Mutating a nanobody against a SecDF P1 head subdomain

A methionine, set in a strand between two leucines, marks the binding site on the target, a SecDF P1 head subdomain-containing protein from Alloalcanivorax. Every structure here is predicted, and every outcome is computed from those structures rather than measured.

Target: MWRCVWGILFAVSATATMAAEPNPVAKQGEAFRVSPACLASAEAGVEDQTGLPVLYIRLDGAGGELLHDFTASRVGHTMRLVDGSGEPLMASAPVIQSPLDRALMLTGFESRREAEAVAKRLRRGDGACGPL

Starting nanobody: QVQLQESGGGLVQAGGSLRLSCTVSGRTSSIVYLGWFRQAAGKGREFVAAMLWSSGVTYHTDSVKGRFTISKDSAKNTMYLQMNSLKPEDTAVYYCAHHDQALLPPGTPLYFNWGQGTQVTVSS

The predicted pose of the binder on its target:
């Protein structure tokens, strides 16, 4: 039987730890997977007022209910939409402003071509839709 | 939140040039787009140009392509609108504006928060 030897003592380096300010994204949101299991459509386009590139996504009814329930309980928090492999669809983690339904518009793409590449990734992904 | 301060408006003759500035402060990490809109007297606001803030990729409406250039100085958190070959129809209040919402219901316009605006007057 080994006896524990107590040995103490600190000698300090008291590094004064400054209290960290929370990062604005310190409450990073949970991920919601979109995959062919709930994807009704994904289509690149432009927003009418500005011509800026967007991605339109429509989930099926079950996927829409999952997304609504996920977002309704998380208003004011961030979330990430991810594909079947867990890769984000967007560069940012948006703040949920209100509950979302089955039809979505994603913004912040560099081009329509980038948005279409994401649409193609969604059509080929794996896994069940919903919170991870 | 984000604060915007426009400057650089004024009176200029047709064919002249003017540079607008928009200084940005506050929670600038939330910005998806920073851009310019304009409103002529008696008309609605119209899109002029925008920049994807993270990458610096730019977009211009057709009526200003080749004449207006949007750029940024990231060290100063300032976006510029260089306006060349100005025409009387460019006369408007110019607004700096930001868009922060990457995820929206479809049919929602891209929501922009506006600055106070700066007057540009192009005389013939």
């Amino acid at each position: 039987m080994w006896r524990c030897v107590w040995g103490i003592l600190f000698a300090v380096s008291a590094t004064a730890t400054m209290a960290a300010e929370p990062n604005p994204v310190a409450k990073q949101g949970e991920a919601f997977r979109v995959s062919p299991a709930c994807l009704a459509s994904a289509e690149a386009g432009v927003e009418d007022q500005t011509g800026l590139p967007v991605l339109y996504i429509r989930l099926d009814g079950a996927g829409g209910e999952l997304l609504h329930d996920f977002t309704a309980s998380r208003v004011g928090h961030t979330m990430r939409l991810v594909d079947g492999s867990g890769e984000p669809l967007m560069a940012s983690a948006p703040v949920i402003q209100s509950p979302l339904d089955r039809a979505l518009m994603l913004t912040g793409f560099e081009s329509r071509r980038e948005a279409e590449a994401v649409a193609k990734r969604l059509r080929r992904g794996d896994g069940a839709c919903g919170p991870l | 939140q984000v604060q915007l301060q426009e400057s650089g408006g004024g009176l200029v003759q047709a064919g002249g040039s003017l540079r607008l500035s928009c200084t940005v402060s506050g929670r600038t990490s939330s910005i998806v787009y920073l851009g310019w809109f304009r409103q002529a007297a008696g008309k609605g606001r119209e899109f002029v140009a925008a920049m994807l803030w993270s990458s610096g990729v730019t977009y211009h409406t057709d009526s200003v392509k080749g004449r207006f250039t949007i750029s940024k100085d990231s060290a100063k958190n300032t976006m510029y609108l260089q306006m060349n070959s100005l025409k009387p129809e460019d006369t408007a209040v110019y607004y700096c504006a930001h868009h922060d919402q990457a995820l929206l219901p479809p049919g929602t316009p891209l929501y922009f928060n506006w600055g106070q605006g700066t007057q540009v007057t192009v005389s013939s």

Numbering runs sequentially along each chain. Residues belong to the binder unless marked as the target's. Each variant is built on and compared with the current lead, initially the starting nanobody.

In CDR3, Gln101 hydrogen-bonds through its backbone to target Thr107, and Leu103 fills a pocket of target Leu81, Pro94, Leu100, Leu104 and Leu106. Would Gln101 to Ile with Leu103 to Arg loosen the binder's hold?

Result: Yes, the predicted hold weakens. Ile101 meets target Met90 and Pro94. Arg103 hydrogen-bonds to target Ser98 but retains only target Leu100 from the pocket, which probably suits a charge poorly.

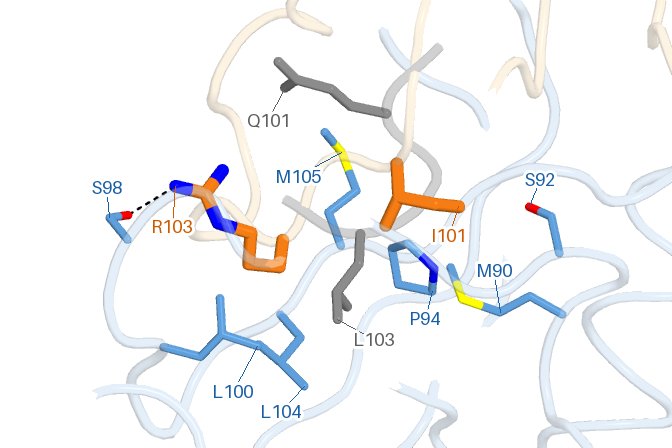
Leu103 to Arg and Gln101 to Ile near target Pro94, Ser98 and Leu100, with old side chains gray, new ones orange and the target blue. Here and below, any dashes link polar atoms that lie close in one sampled model; the discussion ignores those that don't recur across predictions.

Leu103 occupies that pocket, while Leu104 lies against target Met105 and pairs with its backbone. Do Leu103 to His and Leu104 to Phe reduce affinity?

Result: Yes, predicted affinity falls. Phe104 preserves the pairing, but His103 reaches only target Leu100 and Leu104, so a poorly filled pocket is the likelier cause.

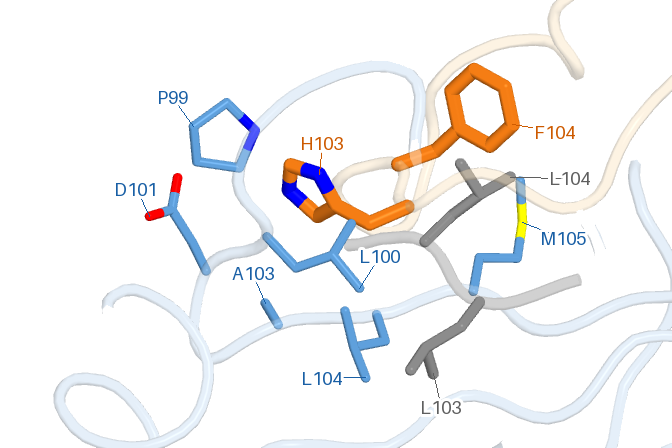
Leu103 to His and Leu104 to Phe beside target Leu100, Leu104 and Met105.

Along from Leu104 and its partner, target Met105, Pro106 rests on target Tyr56, Ala103 and Leu104. True or false: Leu104 to Ile with Pro106 to Arg would boost affinity.

Result: True, predicted affinity rises, and this becomes the current lead. Both positions keep their partners, and Arg106 adds a backbone hydrogen bond to target Ala103. Proline lacks the amide hydrogen for such a bond, so extended strand pairing may explain the gain, though Ile104 could contribute.

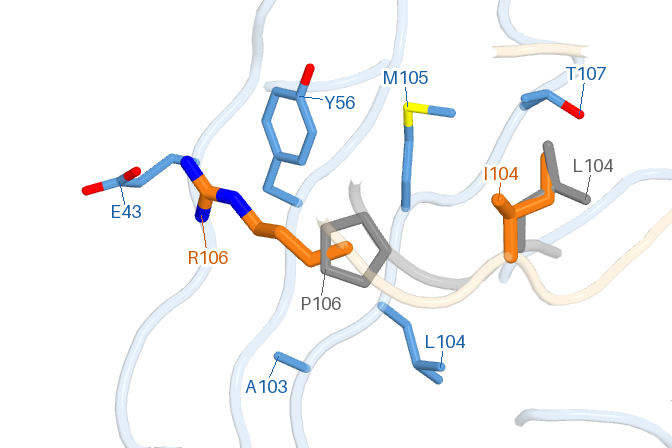
Pro106 to Arg and Leu104 to Ile along target Tyr56, Ala103 and Met105.

Ser30 in CDR1 grazes target Ser92. Tyr59 in CDR2 covers target Leu52 and Pro53 and hydrogen-bonds to the backbone of target Phe109 and Glu110. How do Ser30 to His and Tyr59 to Gln affect the bound state?

Result: Its modelled stability is about the same. His30 finds target Val95, and Gln59 keeps only target Leu52, suggesting that the tyrosine's hydrogen bonds are dispensable.

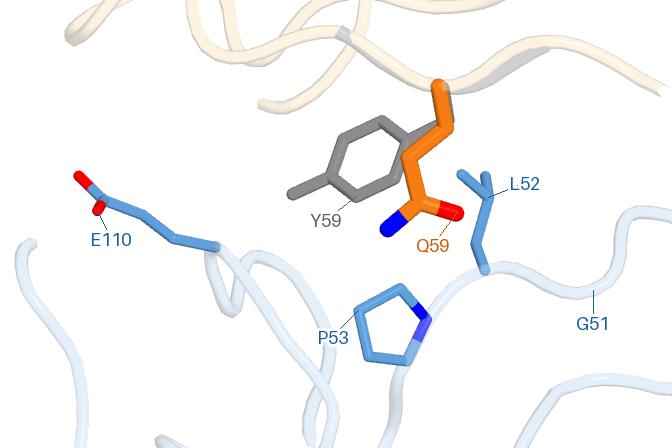
Tyr59 to Gln near target Leu52, Pro53 and Glu110.

Leu52 in CDR2 touches target Gly108 and Glu110, and His99 in CDR3 hydrogen-bonds to target Thr107. What is the impact of Leu52 to Val and His99 to Glu on binding strength?

Result: Predicted strength is essentially unaffected. Glu99 retains the bond. Val52 loses target Gly108, but Val32 and Gln101 now touch it, perhaps compensating.

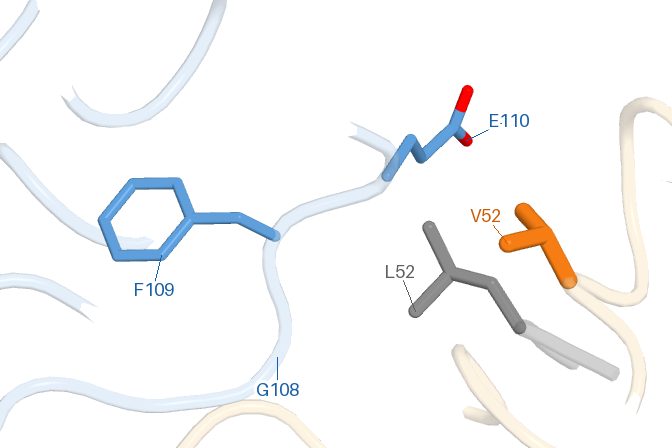
Leu52 to Val beside target Gly108 and Glu110.

Ser55 in CDR2 hydrogen-bonds to target Glu110, and Leu103's pocket now includes target Met79 and Met90. Would Ser55 to Tyr with Leu103 to Met compromise the hold?

Result: Yes, the hold is expected to weaken. Tyr55 gives up the bond, while Met103 keeps the pocket contacts and adds target Leu106. The previous variant lost that bond harmlessly, so the contacts leave this drop unexplained.

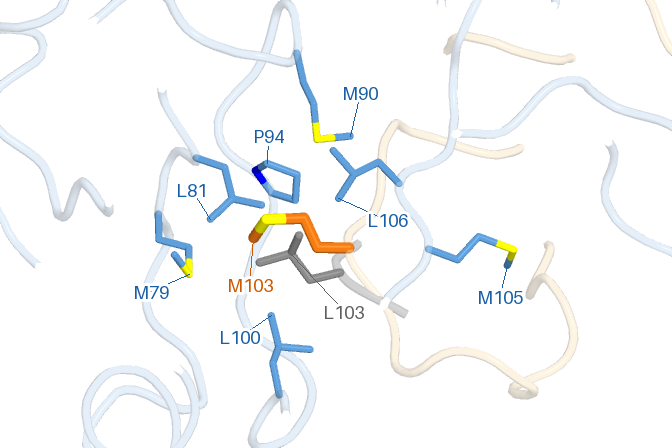
Leu103 to Met among target Met79, Leu81, Met90 and Leu100.

Ser29 in CDR1 brushes target Val25 and Ser92. Leu110 in CDR3 leans on target Glu47 and bonds to it through its backbone. Do Ser29 to Phe and Leu110 to Asn lower affinity?

Result: No, computed affinity seems steady. Phe29 meets target Asn23, and Asn110 only skims target Gln49. New contacts, including Tyr111 with target Met105, may offset the loss.

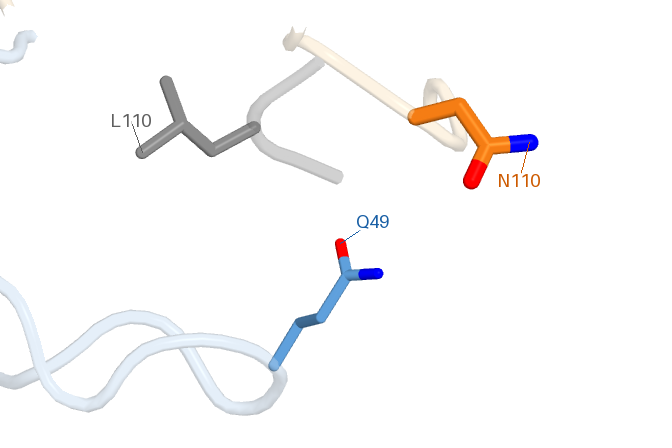
Leu110 to Asn near target Gln49.

Tyr33 in CDR1 sits against target Leu52, and Leu110 against target Glu47. True or false: Tyr33 to Met with Leu110 to Lys would raise affinity.

Result: False; predicted affinity drops sharply. Met33 still reaches target Leu52, Lys110 has no lasting partner, and His99 loses its bond to target Thr107. Since position 110 tolerated Asn, the missing aromatic ring is suspect, although the lysine may share the blame.

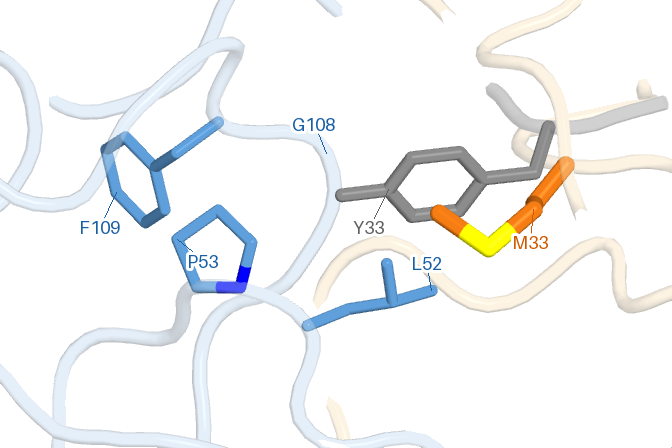
Tyr33 to Met near target Leu52 and Gly108.

Tyr59 spans target Leu52, Pro53, Phe109 and Glu110, while Gln101 here touches target Met90 and Pro94. How would you characterise the impact of Tyr59 to His and Gln101 to Asp on the bound state?

Result: It is about as stable in the model. His59 keeps target Leu52 and Pro53, again apparently managing without hydrogen bonds. Asp101 touches target Gln97, and its backbone bonds to target Thr107.

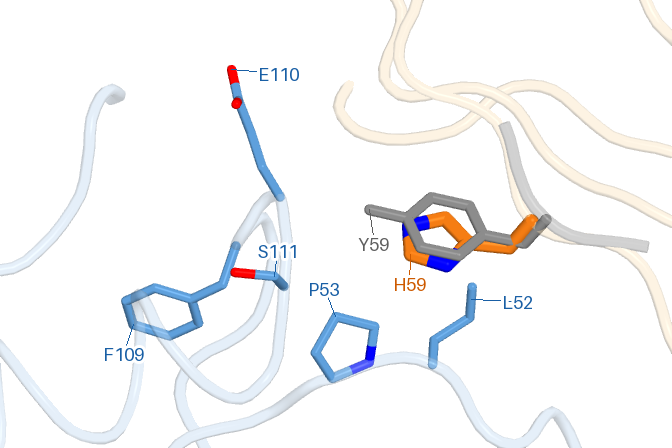
Tyr59 to His beside target Leu52 and Pro53.

Ser54 in CDR2 has no regular partner, and His99 touches and hydrogen-bonds to target Thr107. What do Ser54 to Arg and His99 to Tyr do to binding strength?

Result: Predicted strength increases, making this the current lead. Arg54 forms salt bridges with target Glu110 and Glu114, touches target Ala91 and bonds to the backbone of target Gly108. Tyr99 stays against target Thr107 without its bond. Charge pairing plausibly drives the gain, though neither mutation is tested alone.

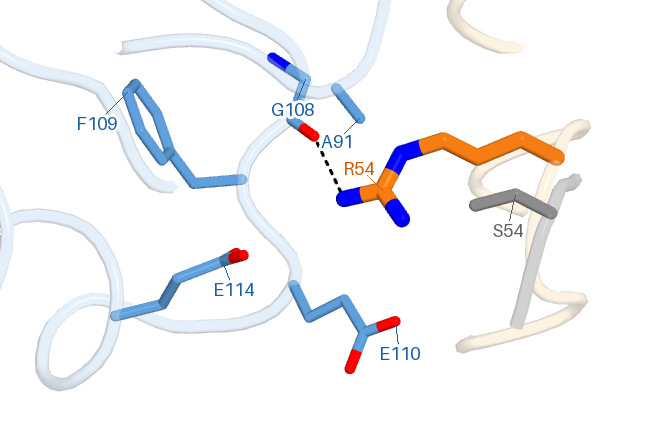
Ser54 to Arg near target Gly108, Glu110 and Glu114.

Tyr99 lies on target Thr107, while Tyr111 in CDR3 makes no consistent contact. Would Tyr99 to Trp with Tyr111 to Asp loosen the hold?

Result: Unlikely; the predicted hold tightens, and this becomes the current lead. Trp99 only grazes target Thr50 and Leu52, and Asp111 stays unengaged. The benefit may be indirect, as Leu110 and Phe112 gain target Gln49 and Leu103 regains target Met79.

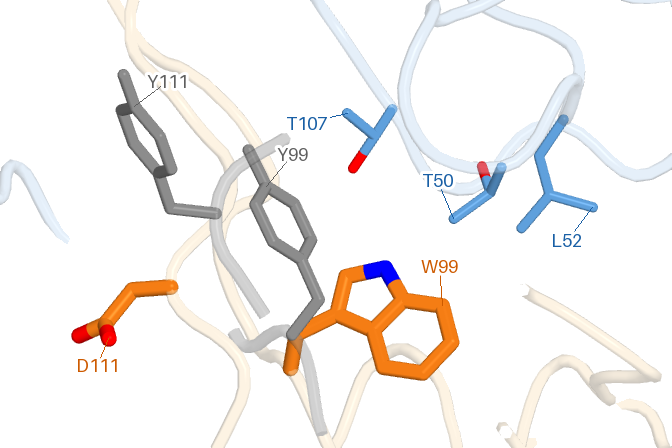
Tyr99 to Trp and Tyr111 to Asp, with target Thr50, Leu52 and Thr107.

Leu52 contacts target Gly108 and Glu110, and Ile104 pairs with target Met105. Do Leu52 to Phe and Ile104 to Val reduce affinity?

Result: No, predicted affinity holds steady. Phe52 adds target Phe109, and Val104 keeps the pairing, which as a backbone interaction probably tolerates a smaller side chain.

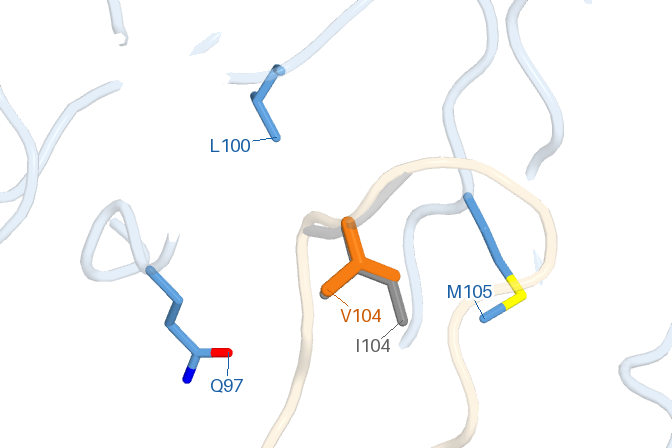
Ile104 to Val beside target Met105.

Tyr33 now touches target Leu52, Thr107 and Gly108, bonding to the glycine's backbone. Asp100 in CDR3 skims target Gln97. True or false: Tyr33 to Ser with Asp100 to Gln would improve affinity.

Result: False; predicted affinity falls steeply. Neither new residue keeps a partner, and the binder shifts position. Serine is probably too small to replace the ring.

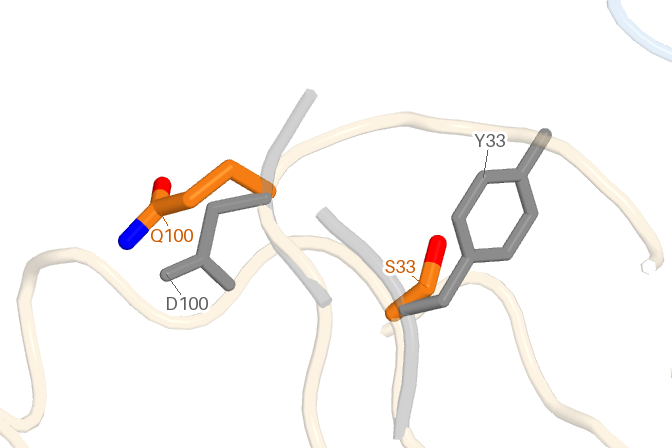
Tyr33 to Ser and Asp100 to Gln, with no target residue close enough to draw.

Tyr33 has those same partners, and Phe112 in CDR3 rests on target Gln49 and Thr50. How do Tyr33 to Gln and Phe112 to Thr affect the bound state?

Result: It is predicted to be greatly destabilised. Thr112 disengages, while Gln33 touches target Leu52 and Gly108 and bonds to the backbone of target Phe109. Such contacts may not replace an aromatic ring, though either mutation could be responsible.

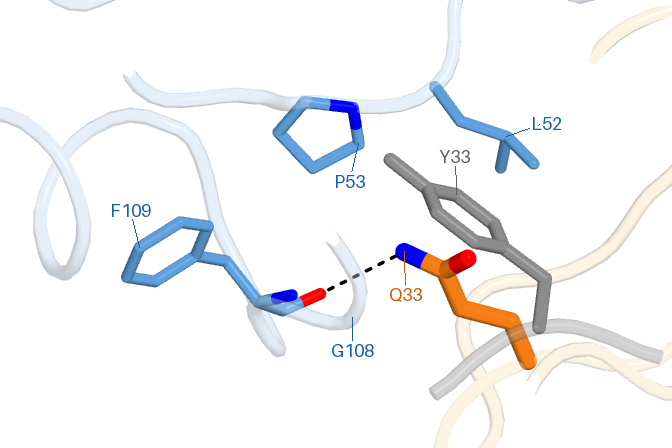
Tyr33 to Gln near target Leu52, Gly108 and Phe109.

Tyr59 bonds to the backbone of target Phe109 and Glu110, and Ile104 to that of target Met105. What is the impact of Tyr59 to Phe and Ile104 to Val on binding strength?

Result: Computed strength is about the same. Val104 stays paired, and Phe59 touches target Leu52, Pro53 and Glu110, so the hydroxyl appears optional.

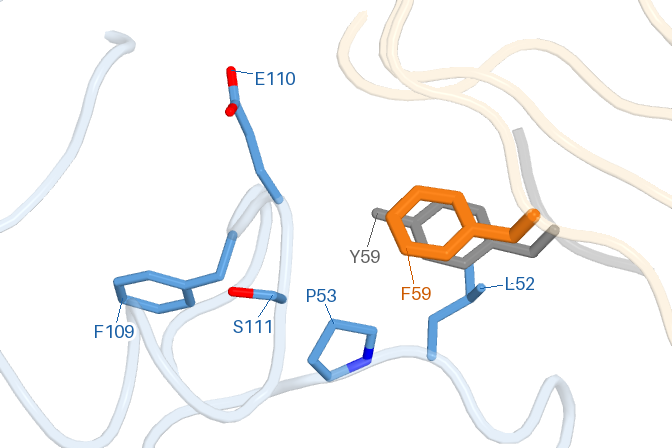
Tyr59 to Phe beside target Leu52, Pro53 and Glu110.

Tyr59 keeps its usual partners, and Gln101's backbone bonds to target Thr107. Would Tyr59 to His with Gln101 to Ile compromise the hold?

Result: Unlikely; the predicted hold stays level. His59 touches target Leu52, Ile101 meets target Pro94, and Ala102 bonds to target Thr107 instead. This tolerance of Ile101 points to Arg103 as the first variant's likely problem.

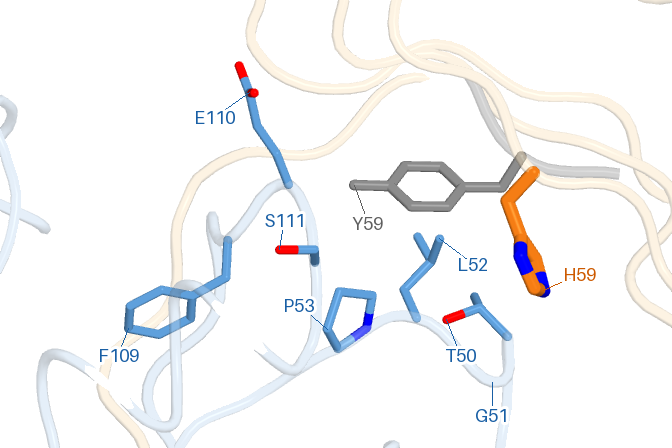
Tyr59 to His near target Leu52 and Pro53.

The best design carries Ser54 to Arg, His99 to Trp, Leu104 to Ile, Pro106 to Arg and Tyr111 to Asp. Its interface is confidently modelled, and it is predicted to bind far better than the start.

Final nanobody: QVQLQESGGGLVQAGGSLRLSCTVSGRTSSIVYLGWFRQAAGKGREFVAAMLWRSGVTYHTDSVKGRFTISKDSAKNTMYLQMNSLKPEDTAVYYCAHWDQALIPRGTPLDFNWGQGTQVTVSS

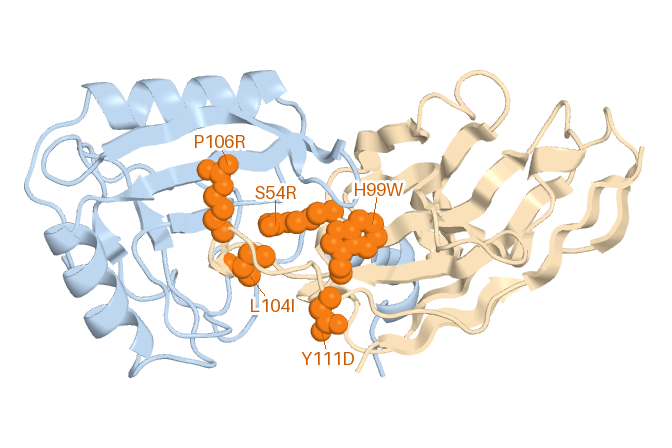
The final complex, with the target pale blue, the binder pale orange and mutated side chains as orange spheres.

The predictions favor a CDR3 that pairs with the target's strand, using Ile or Val at 104 against target Met105 and a backbone donor such as Arg106 opposite target Ala103. They favor Leu103 in the hydrophobic pocket and Tyr33 against target Leu52 and Gly108. Replacements at these two positions are best avoided, since all fare worse, those at 33 severely, although always alongside another mutation. Phe112 also seems worth keeping. Arg54 near the target's glutamates, and Trp99 with Asp111, accompany gains, but none is a firm contact in the final model. Positions 52, 59 and 101 accept varied side chains with little predicted change.